# Minibinder variants against a peptidase C39-like protein

The target is a peptidase C39-like domain-containing protein from Actinomycetes.

Target sequence: MACLQSLLHGWTDIRLPMRELLSLALERGCYVVEPQGKVRGLIYRPFMAWVSSHFGFACQLVENTPIQESARAVRPGQALIASVSPEIRDPGTREPRRGGHLVLVHEAHGGTVRFHNPSGYSHNADSASLPMHVFERFHAGRGILVSAPP

Starting minibinder: NDEEDDDELYIGYDPSDPEAMEEQLHVYGLIVDIALENFRKLVASGRATPEDRRMMRNLMRNYMEFAREYAEARAAAAQ

Every structure and every effect on binding described here comes from a computational prediction, not from measurement.

## The helices and the target's Arg19 and Val33

The first variant makes Asp2→Ile and Asp33→Asn in the binder, and predicted binding is essentially unchanged. Position 2 has no lasting contact with the target in either form. Asp33 forms a salt bridge with the target's Arg19, which neutral Asn only grazes, so that bridge appears dispensable. The starting design remains the incumbent.

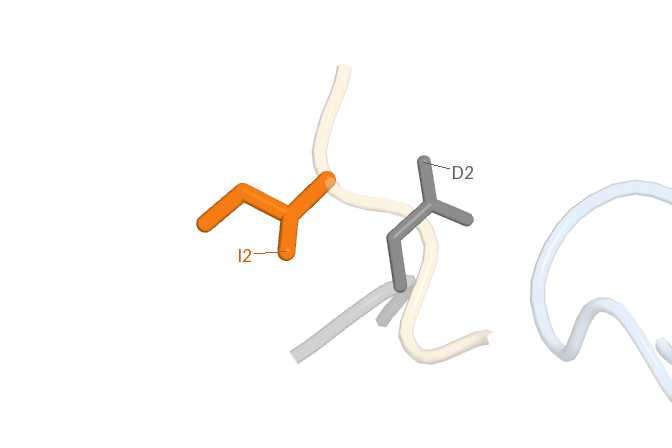
Asp2→Ile, with the old binder overlaid on the new pose, the old side chain gray and the new one orange; target residues, blue in these close-ups, are too distant to be drawn. Only one of the repeated predictions is pictured each time, with dashes for its possible hydrogen bonds; the text goes by what most predictions agree on, which may be fewer bonds.

With Tyr13→Pro, Ile31→Phe and Met55→Trp, predicted binding is far weaker, and the variant cannot be placed reliably. The binder's Ile31 normally nests among the target's Leu22, Leu26, Tyr31 and Val39, while Met55 rests on its Val33 and Pro35. Larger rings could crowd either site, and proline could distort the binder's N-terminal loop.

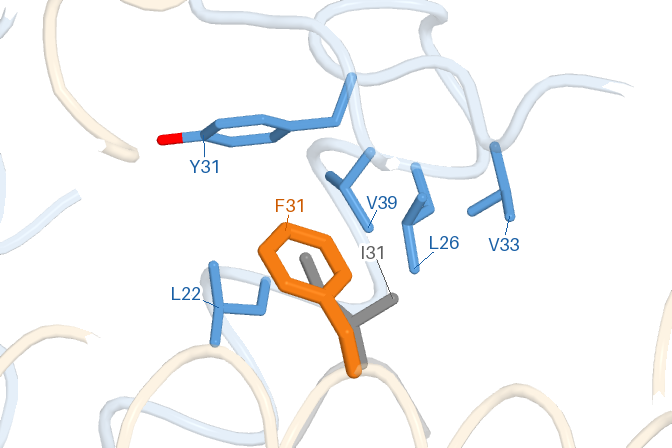
Ile31→Phe beside the target's Leu22, Leu26, Tyr31, Val33 and Val39.

Asp2→Glu, Glu37→Leu and Leu59→Val give weaker predicted binding. Position 2 is still free. Leu37 cannot keep the glutamate's salt bridge to the target's Arg19, and the shorter Val59 touches the target's Gly37 but no longer reaches Val33. The binder's Tyr10 also loses its hydrogen bond to the target's Glu34. These losses plausibly outweigh the new contacts that appear along the binder's loop.

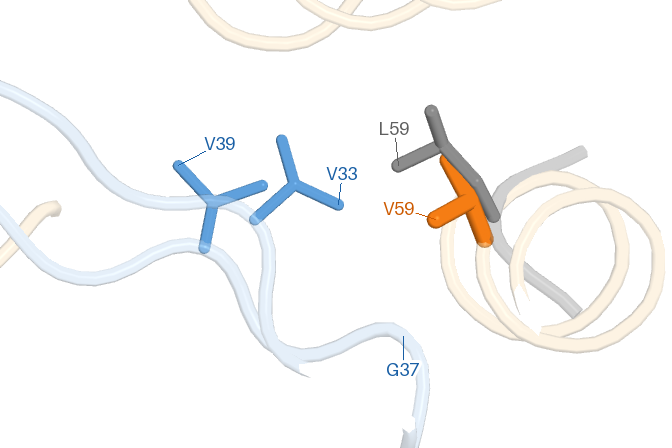
Leu59→Val near the target's Val33, Gly37 and Val39.

Predicted binding holds about level with Tyr13→Ile, His26→Tyr and Val27→Phe, and the incumbent stays. Ile13 settles against the target's Pro86. Tyr26 gives up histidine's hydrogen bond to the target's Gly120 backbone but reaches its Tyr121, and Phe27 meets the target's Leu22 as valine does. The pose shifts, the binder's acidic tail gains salt bridges and its Tyr10 loses contacts, so gains and losses may cancel.

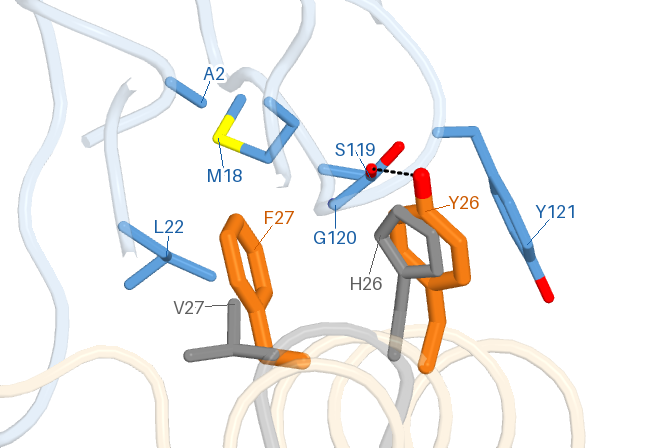
His26→Tyr and Val27→Phe, with the target's Met18, Leu22, Gly120 and Tyr121.

## The N-terminal loop and the start of helix 1

Asp5→Glu, Tyr10→Asp and Leu59→Glu make predicted binding much weaker, leaving no dependable pose. Asp5 is peripheral, but the incumbent's Tyr10 lies across the target's Glu34, Lys38 and Arg40 and hydrogen-bonds to Glu34. Aspartate removes the ring and could face a like charge, while Glu59 brings a charge to a spot that leucine covers with hydrocarbon. Either could account for the result.

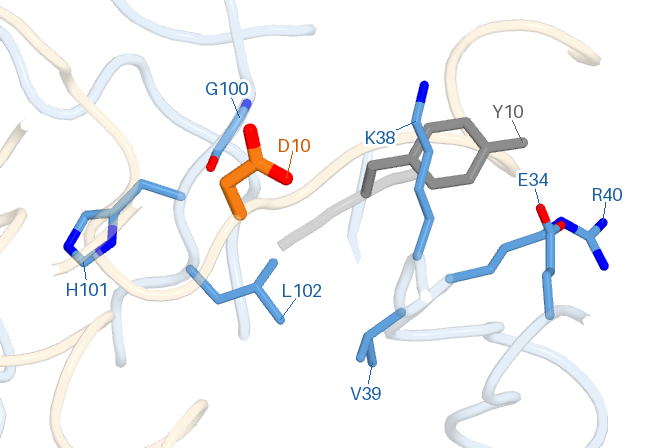
Tyr10→Asp overlaid on the earlier pose, near the target's Glu34, Lys38 and Arg40.

The pair Glu19→Pro and Asn58→Leu strengthens predicted binding, and this variant becomes the incumbent. Pro19 stays against the target's Arg89 without glutamate's salt bridge, and Leu58 touches the target's Gln36 just as asparagine does. The contacts alone do not explain the gain. Proline often suits the first turn of a helix and leucine is a better helix former than asparagine, so the binder may hold its shape better.

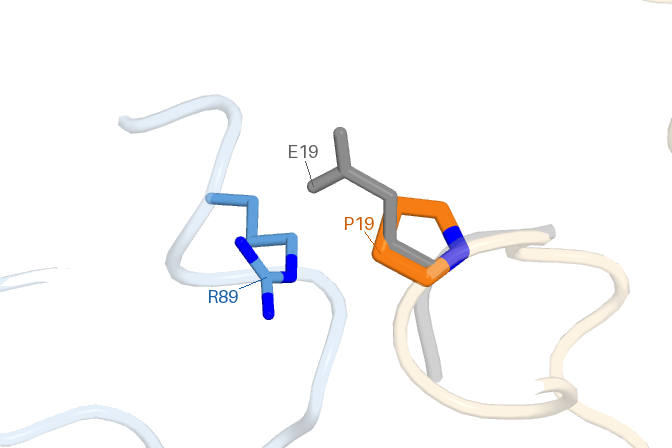
Glu19→Pro next to the target's Arg89.

For Asp7→Trp, Leu30→Phe and Ile31→Val, predicted binding is weaker. In the incumbent, Asp7 hydrogen-bonds to the target's Ser83 and Gly100 backbone and pairs with Arg142, whereas tryptophan lies against the target's Arg40 and Ile43. Phe30 keeps leucine's partners, the target's Met18, Arg19 and Leu22. Val31 retains only the target's Val39 from isoleucine's hydrophobic cluster, which suggests that it underfills the site.

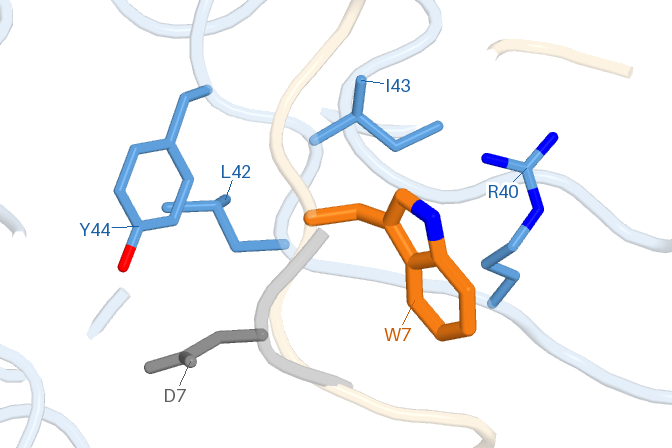
Asp7→Trp, with the old binder overlaid on the new pose, among the target's Arg40, Leu42, Ile43 and Tyr44.

Combining Glu8→Leu, Tyr10→His and Asp14→Glu weakens predicted binding sharply, with no trustworthy placement. The incumbent's Glu8 touches the target's Gly100, and Asp14 only brushes its Arg97. This is another poor result without the binder's Tyr10, hinting that a smaller ring cannot span the target's Glu34, Lys38 and Arg40, though the other replacements may contribute.

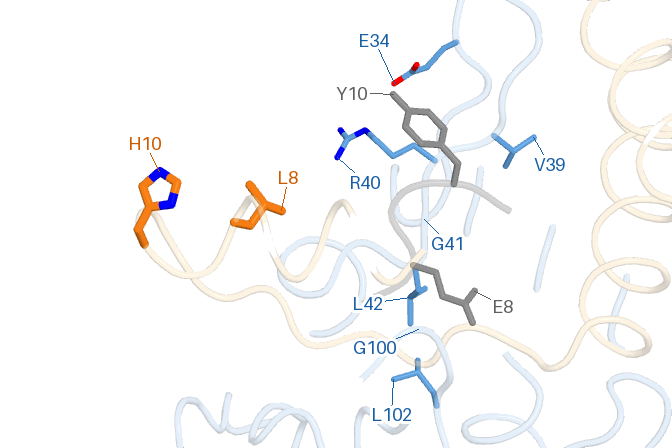
Glu8→Leu and Tyr10→His overlaid on the earlier pose, near the target's Glu34, Arg40, Gly100 and Leu102.

## Helix 1 and the target's loop around Gly120

Glu23→His with Val27→Glu yields weaker predicted binding. His23 keeps glutamate's contacts with the target's Pro118 and Ser119 and adds Gly120, while Glu27 leaves the target's Leu22 for Met18. Farther away, the binder's Glu8 leaves the target's Gly100, and its Tyr10 parts from the target's Glu34. The cost may lie in how the whole binder is seated.

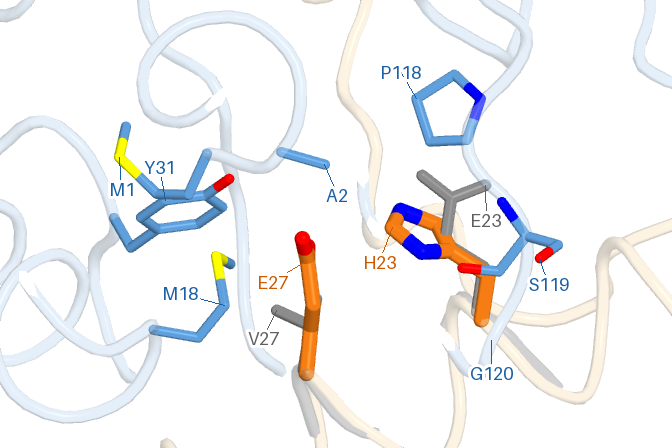
Glu23→His and Val27→Glu, with the target's Met18, Pro118, Ser119 and Gly120.

Ala20→Val, His26→Tyr and Val27→Glu produce stronger predicted binding, and all three pass into the new incumbent. Val20 keeps alanine's contact with the target's Pro86 and extends to His101. Tyr26 lies against the target's Met18 and Tyr121, where histidine only skims Met18, and this time Glu27 stays on the target's Leu22. Fuller surface coverage is a likely explanation. However, Tyr26 has already appeared in a neutral variant and Glu27 in one predicted to be weaker, so the credit belongs to the combination.

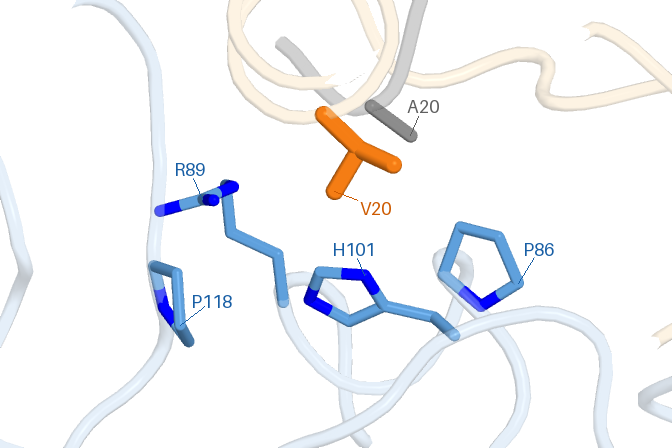
Ala20→Val beside the target's Pro86, Arg89, His101 and Pro118.

Predicted binding becomes far weaker with Asp17→Ala, Glu37→Gln and Met55→Arg. Ala17 loses aspartate's contact with the target's Pro86 and its salt bridge to Arg89, and Gln37 loses the bridge to the target's Arg19. Arg55 keeps methionine's neighbors, the target's Val33, Glu34 and Pro35. The binder's Tyr10 also loosens, but removing charge pairs at both ends of helix 1 seems the likeliest cause.

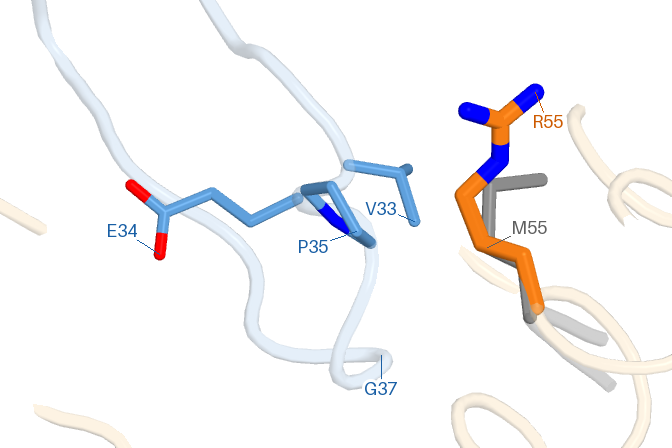
Met55→Arg against the target's Val33, Glu34, Pro35 and Gly37.

Glu22→Val, Glu23→Val and Leu59→Lys also leave predicted binding much weaker, and the pose is too uncertain to read. The two binder glutamates normally line the target's loop from Pro118 to Tyr121. Short, branched valines may fit it poorly and are less favorable in a helix. Lys59, meanwhile, would put a charge beside the target's nonpolar Val33.

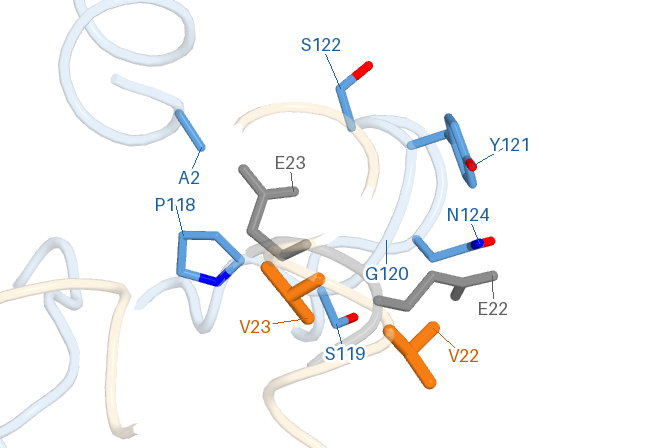
Glu22→Val and Glu23→Val overlaid on the earlier pose, beside the target's Pro118, Ser119, Gly120 and Tyr121.

## Backbone pairing from the target's Val39 to Tyr44

With Asp7→Ser, Leu9→Gly and Ile11→Leu, predicted binding is stronger, making this variant the incumbent. Asp7 has no stable contact in the preceding design, whereas Ser7 touches the target's Ile43 and hydrogen-bonds through its backbone to Arg142. Gly9 and Leu11 preserve the main-chain hydrogen bonds to the target's Gly41 and Val39, and Leu11 still meets the target's Tyr31.

The neighboring binder residues gain too. Asp6 pairs its backbone with the target's Tyr44, and Glu8 bonds to the target's His101 backbone. Glycine's flexibility may let the loop lie closer along the target, although its effect is not isolated.

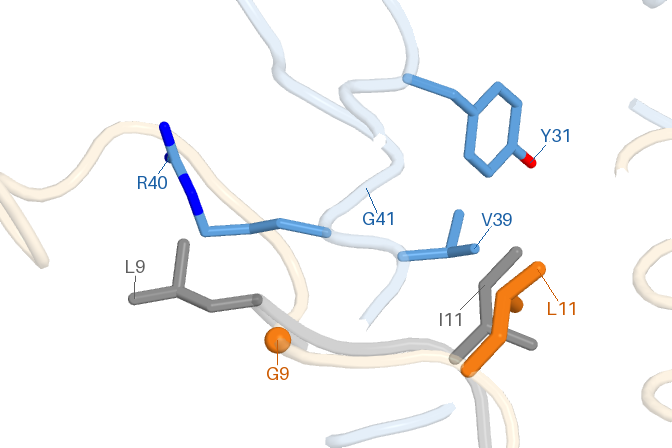
Leu9→Gly and Ile11→Leu along the target's Tyr31, Val39, Arg40 and Gly41.

Asp5→Ser and Glu8→Ala leave predicted binding about the same and are not carried forward. Ser5 picks up a contact with the target's Arg142. Ala8 sheds glutamate's salt bridge to that arginine and its hydrogen bonds to the target's Tyr44, Ser83, Gly100 and His101. It keeps the backbone pairing with the target's Leu42 and still touches Tyr44 and Leu102. The main chain may matter most here, or a new bridge from the binder's Asp6 to the target's Arg40 may compensate.

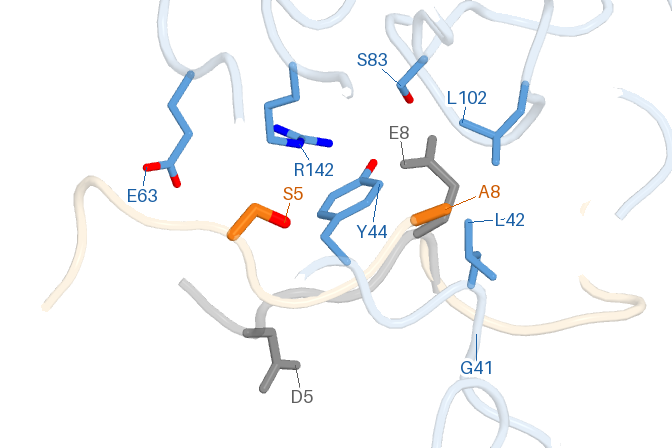
Glu8→Ala and Asp5→Ser, with the target's Leu42, Tyr44, Ser83, Leu102 and Arg142.

## The hydrophobic center and its polar rim

Val20→Asn, Ile31→Tyr and Asn62→Glu bring much weaker predicted binding and no reliable pose. Asn20 puts a polar group where valine covers the target's Pro86 and His101, and Glu62 lacks the amide that bonds to the backbone of the target's Gln36 and Gly37. The binder's position 31 has now fared poorly with phenylalanine, valine and tyrosine, always alongside other replacements, which is consistent with a site sized for isoleucine.

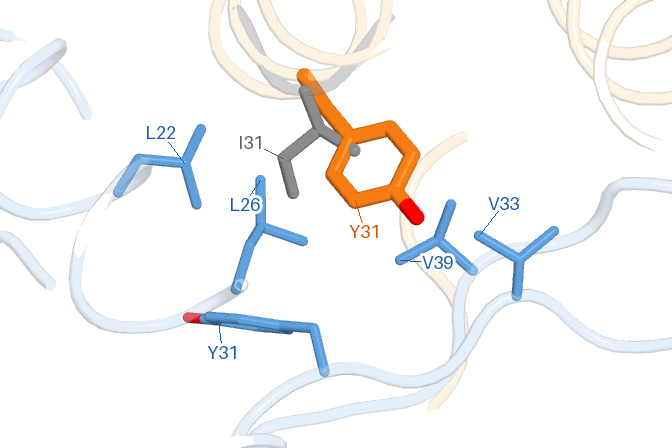
Ile31→Tyr among the target's Leu22, Leu26, Tyr31, Val33 and Val39.

Predicted binding is weaker after Glu3→Arg, Asp17→His and Glu27→Ile. Position 3 stays clear of the target. His17 trades the target's Pro86 and the Arg89 salt bridge for a contact with Arg97. Ile27 touches the target's Met18, Leu22 and Tyr31 but cannot make glutamate's hydrogen bond to that tyrosine. The added nonpolar contact does not appear to repay the lost polar interactions and some loosening of the binder's loop.

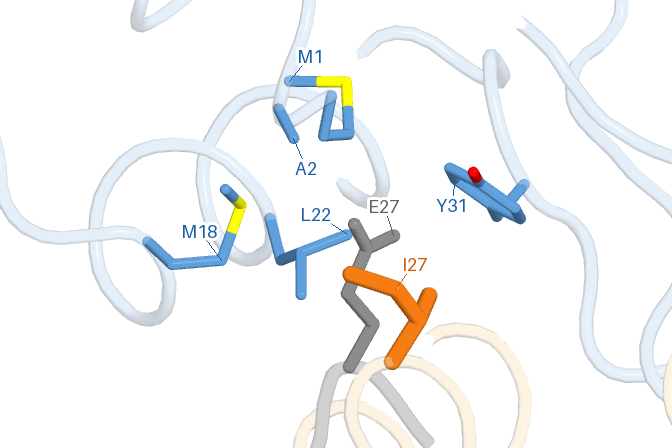
Glu27→Ile near the target's Met18, Leu22 and Tyr31.

Asp6→Pro, Leu11→Gln and Asn62→Asp weaken predicted binding greatly. Pro6 keeps the backbone pairing with the target's Tyr44 but loses the salt bridge to Arg45. Asp62 exchanges asparagine's bonds to the target backbone for a bridge to its Lys38. Gln11 loses both the hydrophobic contact with the target's Tyr31 and Val39 and the main-chain bond to Val39, suggesting that a nonpolar side chain helps anchor this stretch.

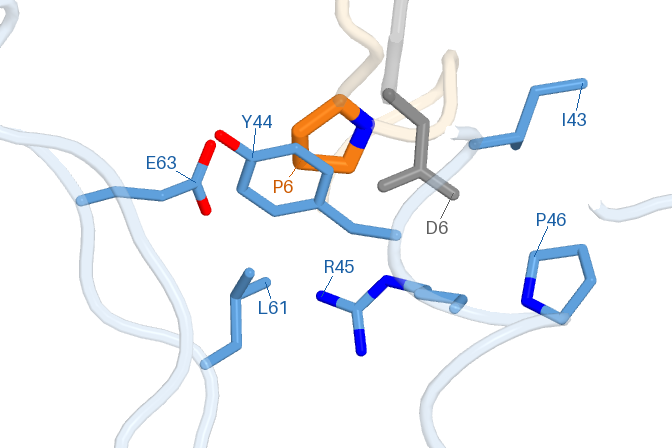
Asp6→Pro with the target's Tyr44, Arg45, Leu61 and Glu63.

Asp5→Ser with Met55→Arg makes no appreciable difference to predicted binding, so the incumbent is retained. Ser5 has no persistent contact, and aspartate there hardly reaches the target's Arg40. Arg55 again lies along the target's Val33, Glu34 and Pro35, presumably using its aliphatic stem much as methionine does. This tolerance points to Asp17→Ala and Glu37→Gln as the likelier culprits in the earlier Arg55 variant, though the background has since changed.

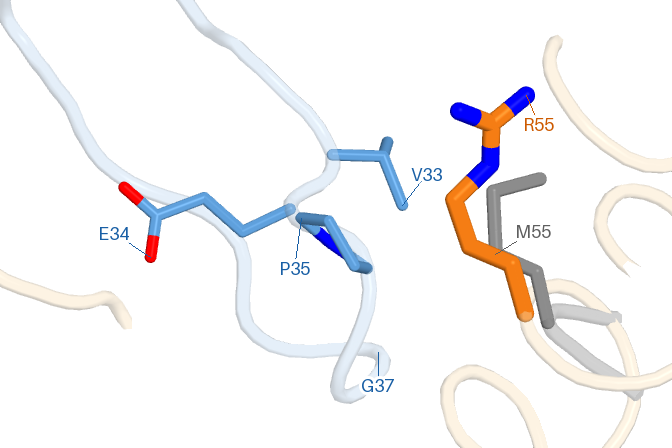
Met55→Arg alongside the target's Val33, Glu34, Pro35 and Gly37.

With Ser16→Asn, Asp17→Glu and Tyr28→Leu, predicted binding is far weaker. Leu28 keeps tyrosine's contact with the target's Val39, but the pose shifts. Asn16 bonds to the target's Lys38, far from the Pro86 that serine skirts, and the binder's Glu8 loses its backbone pairing with the target's Leu42. Glu17 keeps its charge yet loses the target's Arg89, so side-chain length may matter as well.

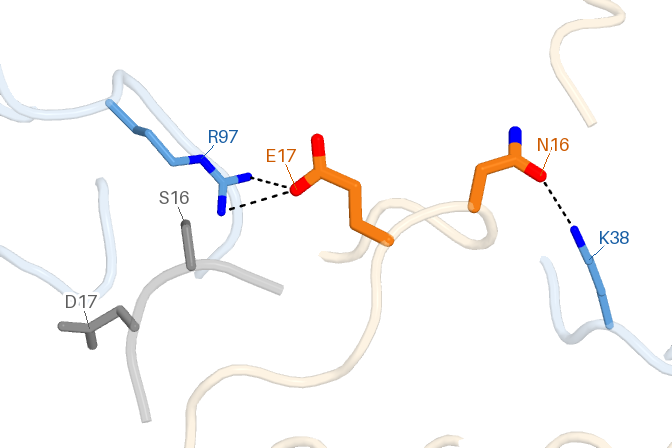
Asp17→Glu and Ser16→Asn, with the old binder overlaid on the new pose, near the target's Lys38 and Arg97.

## What the target favors

The best design carries Asp7→Ser, Leu9→Gly, Ile11→Leu, Glu19→Pro, Ala20→Val, His26→Tyr, Val27→Glu and Asn58→Leu. Its predicted binding is far stronger than that of the starting design, and its interface is modelled with confidence.

Final sequence: NDEEDDSEGYLGYDPSDPPVMEEQLYEYGLIVDIALENFRKLVASGRATPEDRRMMRLLMRNYMEFAREYAEARAAAAQ

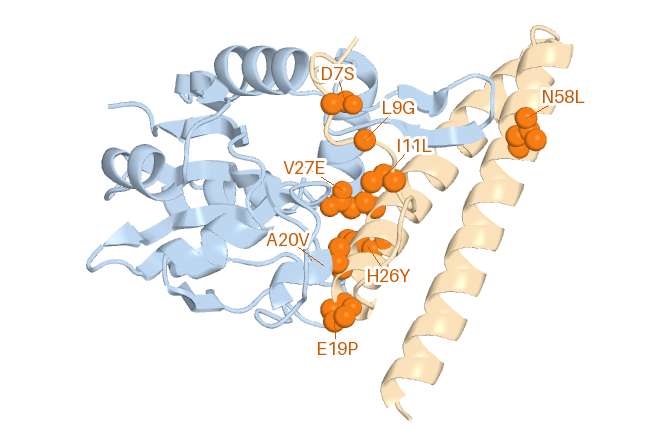
The final complex, with the target pale blue, the binder pale orange and side chains that differ from the start as orange spheres.

Because every variant combines replacements, preferences at single positions remain inferences. The predictions favor a binder loop whose residues 6 to 11 pair their backbone with the target from Tyr44 back to Val39. In the binder, that loop does best with small residues at 7 and 9, tyrosine at 10 and an aliphatic side chain at 11.

On helix 1, they favor Ile31, flanked by Leu30 and Ile34, over the target's hydrophobic patch around Leu22 and Leu26. The binder's Pro19, Val20, Glu23, Tyr26 and Glu27 work well together along the same helix. Its Asp17 and Glu37 supply partners for the target's Arg89 and Arg19, while on helix 2 its Leu59 covers the target's Val33 and its Asn62 bonds to the neighboring backbone.

The binder changes to avoid, on these predictions, are an aromatic or smaller residue at 31, a charged or shorter one at 59, a polar one at 11, an acid at 62, and loss of Tyr10, Asp17, Glu23 or Glu37. There appears to be more freedom at binder positions 2, 5 and 33, and room for alanine at 8 or arginine at 55.